The target is a thioesterase with this sequence: MARIKLDMDATRLTFHTDLSVRITDINYGRHLGNDAMLGLLQEARLRFLAQAGFSEEDIGGVGMVMGDAVVQFKAVAFYGDELSVGVGLQDVERRTFDLVYRVVRKGDNAVVALAKTGMVAYDYRQNRLARVPDVFLEKMGVKQA

The starting design is an 82-residue minibinder: MIRMRRRRYRVSPDVYLTVNEFYDEDTGEMLQIIRPSRGPDGAPLPAAAARVSIEQYAGFSGLELVDEVEDSEELRELLREL

Co-folded model of the target and the binder:
């Protein structure tokens, strides 16, 4: 399938965290990884941000919203699987950046999914778009001061 | 052989999440693209105008499903663009 290819530089996956697949995280009536996968990615994103003192609401004086998401499911994950989720930041622009994710099942090192979420810096206090803060880019290893 | 599907979920009266899925029967892989859209034709909508929360993205299947198609020229065009 040469149709959509997530443009991911694996060296951009600067953060890794372990997550277990739990029954409450997976919609049993559906293919594994639909919106349940986005929830797992959110947990990994929250940990990625928190390691630098940030949150989805505060990346240096402003927050963020999600503009789109793309998930490539490559293998099925089951209840009880242990996952390693790599998170990285790429394609930084004035008001946007991409987060990229690689989900690996630890038992057999199978790639379960590759993903990208388009993030938009957002000032919740003023309800408008914001610039991506320099302190965020510096702490996340994208920009030298 | 690519099987394809589009579902639209209502976020608010004028804002939807459009979920496009492409399943490759040869590899078993699936590509899922989730974007906000506006109006009955599903025109693309920038994030700042859409105001879809991260929680709504993560829980999109719990939103009201308002439209579903299994094959369309729009899906075929999207596949070719990507």
């Amino acid at each position: 399938m040469a149709r959509i290819k997530l443009d991911m530089d694996a060296t951009r996956l600067t953060f890794h965290t372990d997550l277990s697949v739990r029954i409450t995280d997976i919609n049993y009536g559906r293919h594994l990884g639909n919106d349940a996968m986005l929830g797992l990615l959110q947990e990994a994103r929250l940990r990625f941000l928190a390691q630098a003192g940030f949150s989805e609401e505060d990346i240096g004086g402003v927050g963020m919203v999600m503009g789109d998401a793309v998930v490539q499911f490559k293998a099925v994950a089951f209840y009880g699987d242990e996952l390693s989720v790599g998170v990285g930041l790429q394609d930084v622009e004035r008001r946007t950046f991409d987060l990229v994710y690689r989900v690996v099942r630890k038992g057999d090192n199978a790639v379960v999914a590759l993903a990208k979420t388009g993030m938009v810096a957002y000032d919740y206090r003023q309800n408008r778009l914001a610039r991506v803060p320099d302190v965020f880019l510096e702490k996340m290893g994208v920009k030298q001061a | 052989m690519i099987r394809m599907r589009r579902r639209r979920y209502r976020v608010s009266p004028d804002v939807y999440l459009t979920v496009n899925e492409f399943y490759d029967e040869d590899t078993g892989e699936m590509l899922q693209i989730i974007r906000p859209s506006r109006g009955p034709d599903g025109a693309p909508l920038p994030a700042a105008a859409a105001r879809v929360s991260i929680e709504q993205y993560a829980g999109f299947s719990g939103l009201e499903l308002v439209d579903e198609v299994e094959d369309s020229e729009e899906l075929r065009e999207l596949l070719r663009e990507l």

Nothing here is measured: all structures and effects on binding are computed predictions.

## Mutant 1

L31K+L82M is flagged as making little difference to predicted affinity, so the starting design stays. On the binder's third strand, Leu31 rests against the target's Ile4, Val70 and Gln72. Lysine keeps the Val70 and Gln72 contacts and hydrogen-bonds to the Ile4 backbone, which may be an even trade. At the binder's C-terminus, Met82 only grazes Ile4, where leucine packed against it.

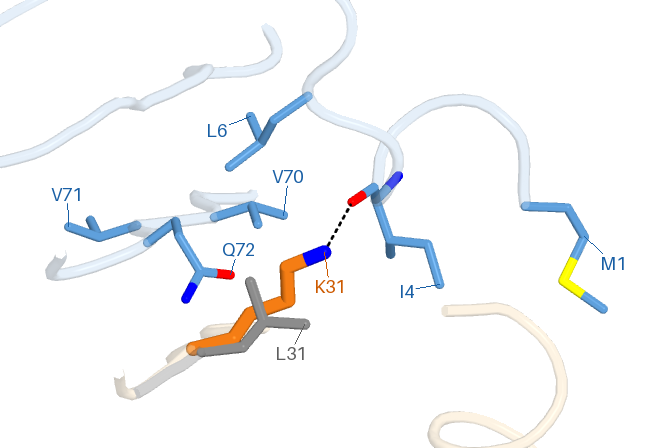
L31K is shown near target Ile4, Val70 and Gln72, with the old side chain gray, the new one orange and target residues blue. These views use one predicted model apiece and draw its polar contacts as dashes; the text counts only contacts that most of the models share.

## Mutant 2

For the F22Y+L31F mutant, predicted affinity declines, and the pair is dropped. The binder's Phe31 touches target Gln72 but gives up Ile4 and Val70, suggesting that a rigid ring fits here less easily than leucine or lysine. On the binder's second strand, Tyr22 loses a faint contact with target Met1 and may share the cost.

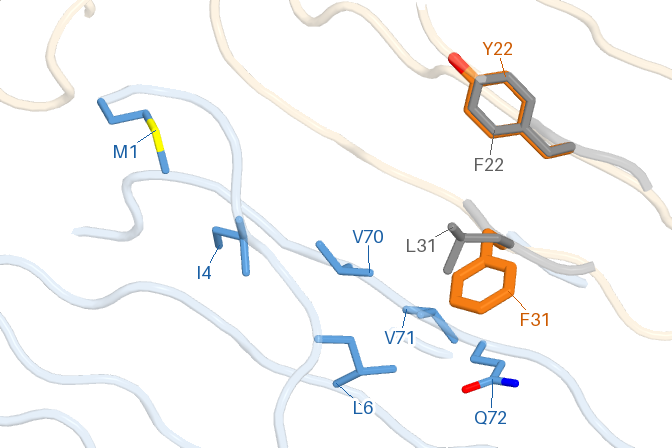
L31F and F22Y are shown with target Met1, Ile4, Val70 and Gln72.

## Mutant 3

Taken as a pair, A58E+F60H is predicted to disfavor binding strongly and is discarded. In the binder's first helix, Ala58 and Phe60 both lie against target Leu38, and Phe60 also meets Asn34 and Asp35. Afterward, Glu58 merely brushes Asp35, His60 has no lasting contact, and the binder shifts. Lost hydrophobic packing and an acid placed near another acid are both plausible causes.

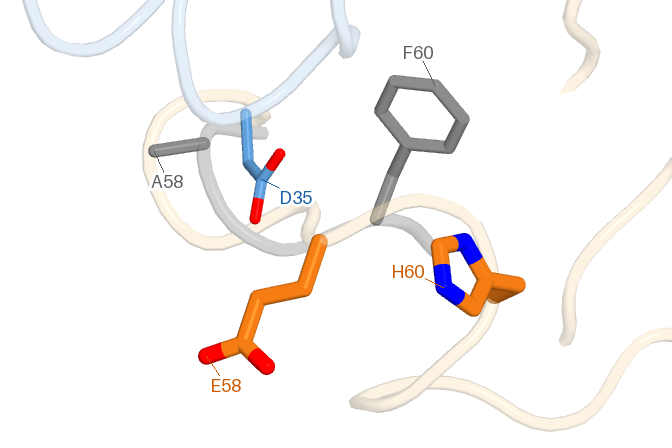
A58E and F60H are shown near target Asp35, with the old binder overlaid on the new pose.

## Mutant 4

The Q32M+Y57M mutant's engagement with the target is expected to remain steady, and it is not kept. The binder's Met32 preserves glutamine's backbone pairing with target Val71 and its contact with Phe73, adding packing against Asn34 and Val71. In the binder's helix, Met57 lacks tyrosine's hydrogen bonds to the backbone of target Met66 and Gly67. Gain and loss may cancel, although the binder also moves.

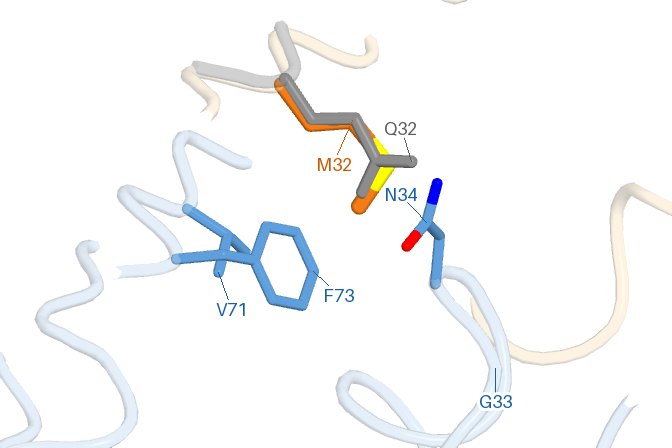
Q32M is shown among target Asn34, Val71 and Phe73.

## Mutant 5

Y57M+G59N registers as roughly neutral for predicted affinity, leaving the starting design in place. The binder's Met57 again forgoes the tyrosine's hydrogen bonds but still leans on target Met66 and Asp68, which suggests that those bonds are dispensable here. Further along the helix, Gly59 hardly reaches target Asp35, and asparagine finds no stable partner.

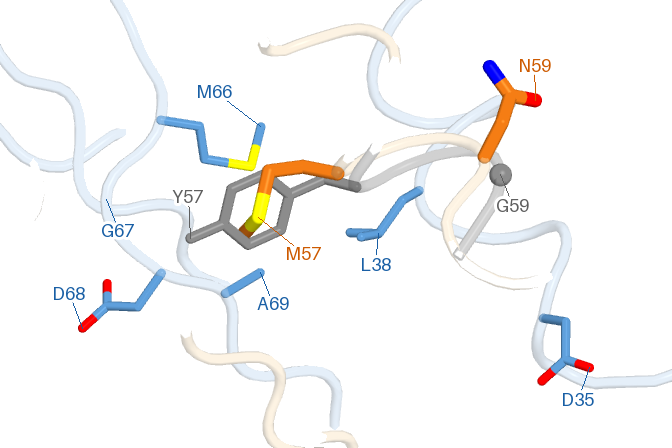
Y57M and G59N are shown with target Asp35, Met66, Gly67 and Asp68.

## Mutant 6

For A48S+I54A, computed affinity holds steady, and neither mutation is carried forward. In the binder's loop, Ser48 meets target Leu129 just as alanine did. Shortening the helix residue Ile54 to alanine keeps its contact with target Gln42 but removes those with Glu56 and Met66. A large hydrophobic side chain therefore seems unnecessary at 54, though new packing between binder Ala47 and target Val120 could be compensating.

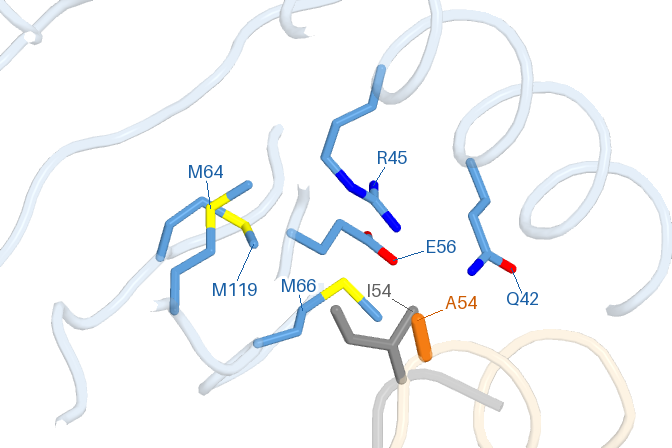
I54A is shown with target Gln42, Arg45, Glu56 and Met66.

## Mutant 7

In combination, I33V+S61V appears to disfavor binding in the model and is set aside. On the binder's strand, Val33 retains isoleucine's contact with target Val70. In the helix, Ser61 hydrogen-bonds to target Asp35 through both backbone and side chain, whereas valine only rests against it. The likely cost is taking a hydroxyl partner away from a carboxylate, though binder Arg51 also loses its hydrogen bond to target Tyr122.

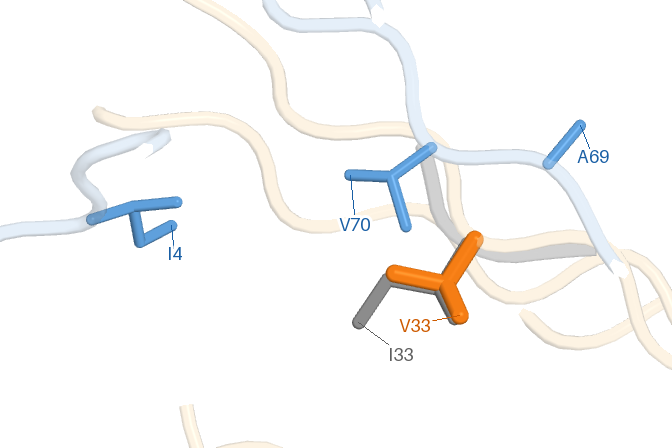
I33V is shown beside target Ile4, Ala69 and Val70.

## Mutant 8

The M30L+Q32M mutant's engagement with the target is predicted to intensify, making it the best design so far. Like the methionine it replaces, binder Leu30 pairs with the backbone of target Phe73 and packs against that residue. Met32 again adds contacts with target Asn34 and Val71, as suits a flexible, nonpolar side chain. Elsewhere, binder Glu55 no longer crowds the like-charged target Glu56. Since Q32M brought no gain alongside Y57M, the credit belongs to the pair.

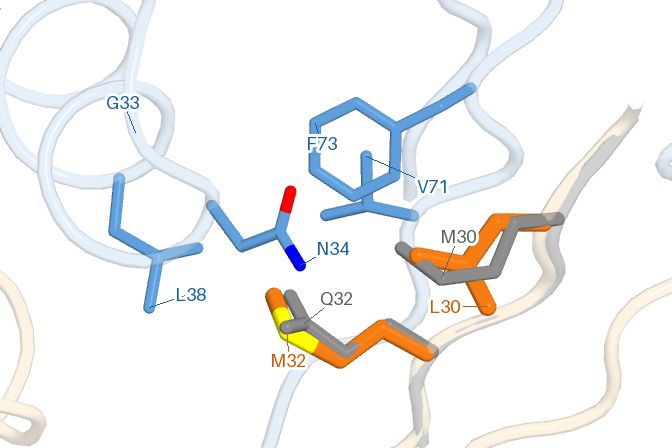
Q32M and M30L are shown with target Asn34, Leu38, Val71 and Phe73.

## Mutant 9

R51P+Y57M is flagged for a predicted affinity loss against the M30L+Q32M design and is not adopted. From the binder's loop, Arg51 lies against target Tyr122 and Tyr124 and hydrogen-bonds to Asn127, while proline holds none of them. Met57 keeps target Met66 and gains Asp68, but loses Leu38 and the hydrogen bond to the Met66 backbone. Because Y57M was tolerated earlier, the proline is the likelier cause.

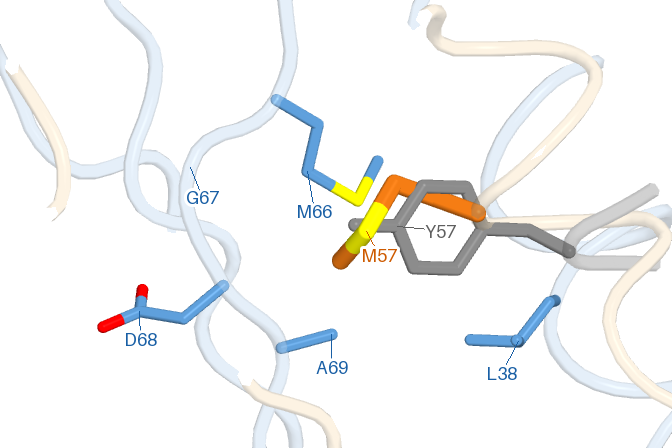
Y57M is shown with target Leu38, Met66, Gly67 and Asp68.

## Mutant 10

For L30F+A58L, predicted affinity falls sharply, so the best design so far stands. The binder's Phe30 makes the same kinds of contact with target Phe73 as leucine. Leu58 presses on target Leu38, which alanine only skims in this design, and the backbones of binder Phe60 and Ser61 lose their hydrogen bonds to target Asp35. Extra bulk at 58 may wedge the helix away, although its effect is not isolated.

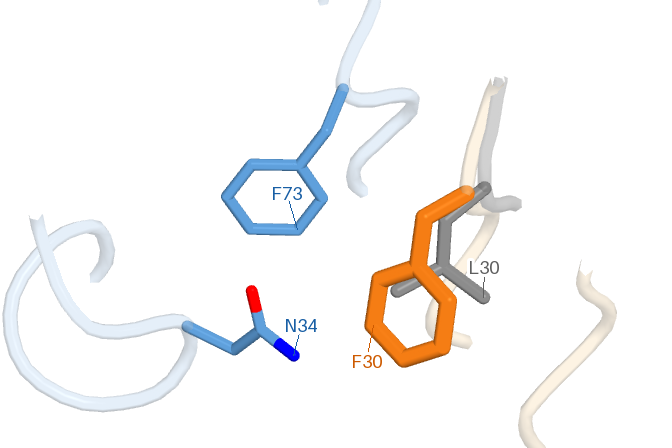
L30F is shown next to target Asn34 and Phe73.

## Mutant 11

Taken together, L31V+M32I is computed to disfavor binding heavily and is rejected. The binder's Val31 keeps target Gln72 but loses Ile4. Ile32 retains the backbone pairing and the contact with target Phe73, yet lacks methionine's packing against Asn34 and Val71. The binder shifts, and its Ala48 leaves target Tyr122 and Leu129. Both new side chains branch close to the backbone and may lack the necessary reach.

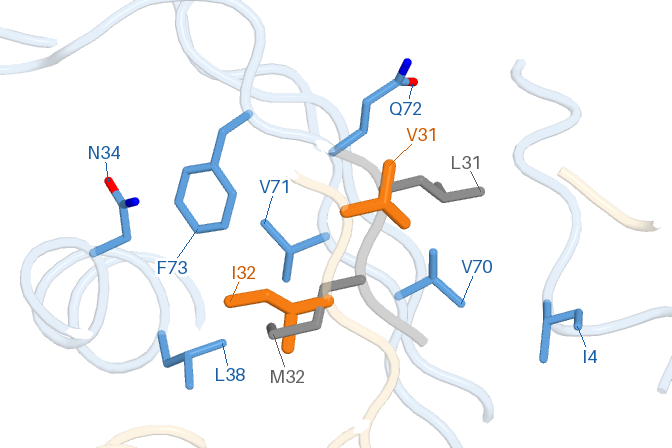
M32I and L31V are shown with target Ile4, Asn34, Val71, Gln72 and Phe73.

## Mutant 12

With I34V+I54S, modelled engagement with the target strengthens, and this becomes the best design so far. The binder's Val34 keeps its backbone pairing with target Ala69 but sheds isoleucine's packing against Leu38 and Ala69. Ser54 still touches target Gln42 and adds hydrogen bonds to Arg45 and Glu56. A hydroxyl can both donate and accept, so it plausibly suits these charged neighbors better than isoleucine. Binder Glu21 and Glu55 also gain hydrogen bonds, to target Asn34 and Gln42 respectively. Neither mutation is tested alone.

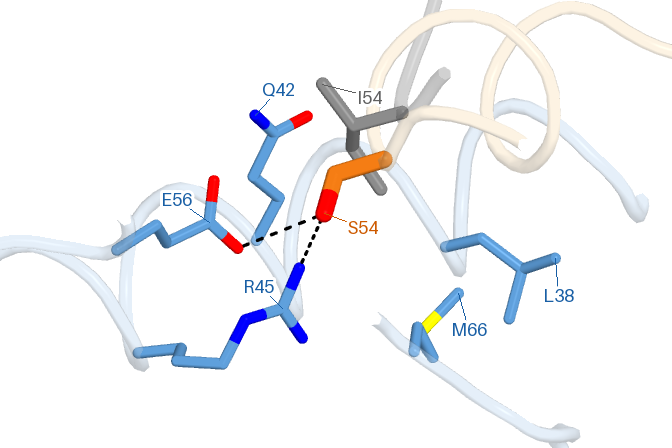
I54S is shown among target Gln42, Arg45 and Glu56.

## Mutant 13

A49E+G59N comes out about even in predicted affinity and is not retained. Position 49 in the binder's loop has no persistent target contact as either alanine or glutamate. Position 59 only brushes target Asp35 as either glycine or asparagine. Both seem peripheral, and a regained hydrogen bond between binder Arg51 and target Tyr122 brings no evident benefit.

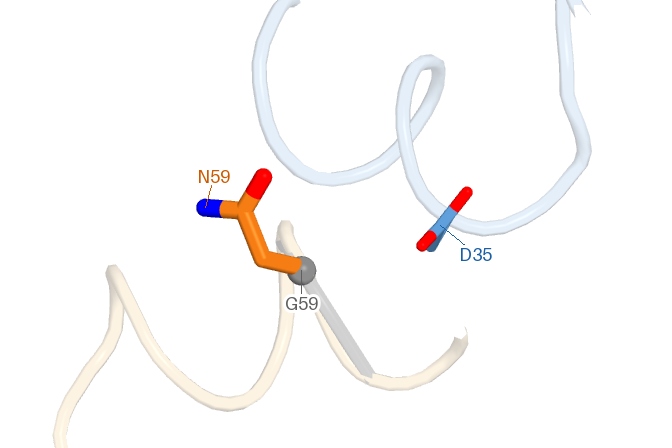
G59N is shown beside target Asp35.

## Mutant 14

For E55Y+Y57V, computed affinity declines, and the pair is left behind. The binder's Tyr55 removes an acid from beside target Glu56, but forfeits the hydrogen bond to Gln42 and finds no replacement. Val57 still meets target Leu38 and Met66, but loses Asp68 and the hydrogen bonds to the Met66 and Gly67 backbone. The binder also repositions. Valine may be too short where methionine sufficed, though either mutation could be responsible.

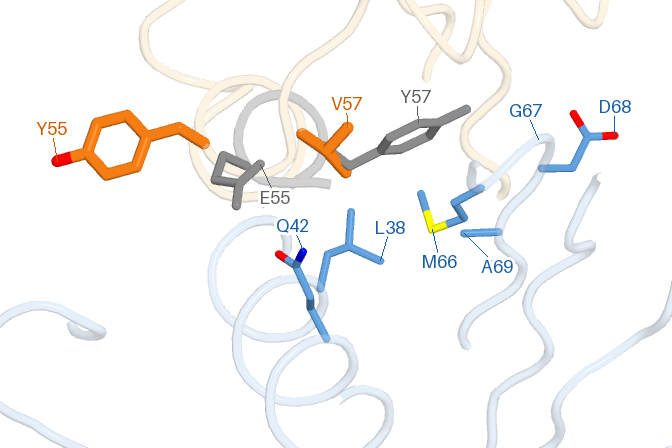
Y57V and E55Y are shown with target Leu38, Gln42, Met66 and Asp68.

## Mutant 15

As a pair, R51K+E55L is expected to weaken binding greatly and is discarded. Lys51 preserves the binder's charge but not arginine's contacts with target Tyr122 and Asn127, hinting that the flat guanidinium group matters more than charge alone. Leu55 cannot make glutamate's hydrogen bond to target Gln42. The binder settles differently, and its Ala48 parts from target Tyr122 and Leu129.

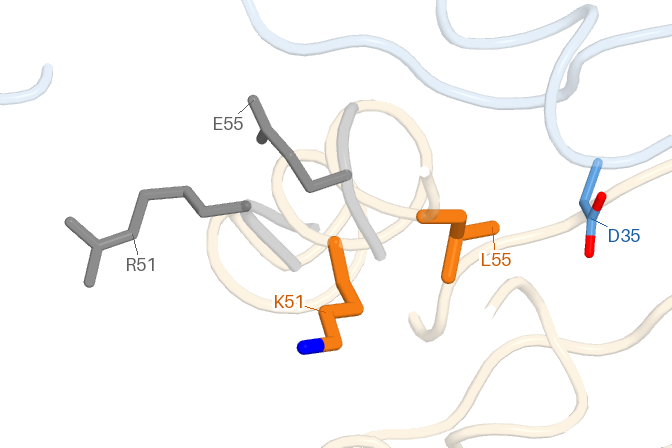
R51K and E55L are shown with target Asp35, the old binder superposed on the new pose.

## Mutant 16

The I33K+R51Y mutant's engagement with the target is predicted to fade, so it is not kept. The binder's Lys33 maintains isoleucine's contact with target Val70 but loses Ile4, and places a charge near nonpolar residues. Tyr51 fails to take over arginine's contacts with target Tyr122 and Asn127. Every replacement of Arg51 accompanies a decline, which points to a need for arginine, although each comes with another mutation.

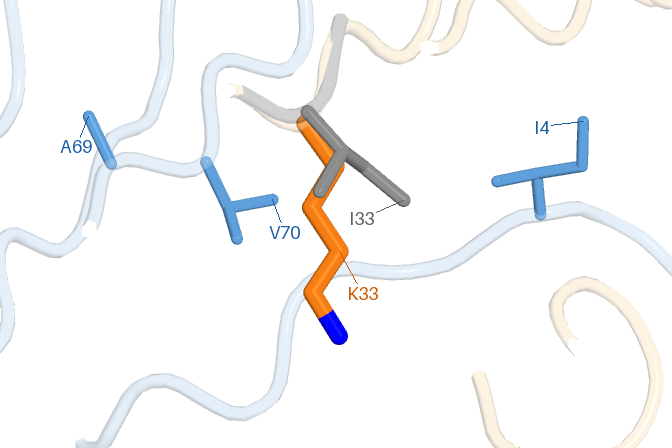
I33K is shown near target Ile4, Ala69 and Val70.

## What this target asks of a binder

The best design overall carries M30L+Q32M+I34V+I54S: MIRMRRRRYRVSPDVYLTVNEFYDEDTGELLMIVRPSRGPDGAPLPAAAARVSSEQYAGFSGLELVDEVEDSEELRELLREL

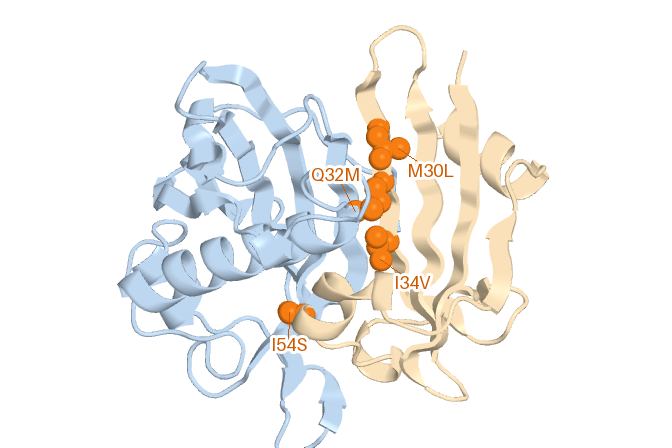
The final complex is shown with the target pale blue, the binder pale orange and the side chains that differ from the start as orange spheres.

This design is predicted to bind better than the starting one, and its interface is modelled with confidence. The predictions favor a binder strand whose positions 30, 32 and 34 pair with the backbone of target Phe73, Val71 and Ala69. Leucine, methionine and valine serve there, with the unbranched Met32 also reaching target Asn34 and Leu38. Between them, the binder keeps aliphatic Leu31 and Ile33.

Along the binder's helix, the predictions favor a small hydroxyl side chain at 54 for target Arg45 and Glu56, and glutamate at 55 for Gln42. They also favor a long side chain at 57 against target Met66 and Asp68, with binder Ala58, Phe60 and Ser61 fitted around target Leu38 and Asp35. In the binder's loop, arginine is preferred at 51, beside target Tyr122 and Asn127.

Because the mutations come in pairs, the cautions are inferences. The predictions argue against bulk or negative charge at 58, histidine at 60, phenylalanine at 31, beta-branched side chains at 31, 32, 57 or 61, and replacing Arg51 or Glu55.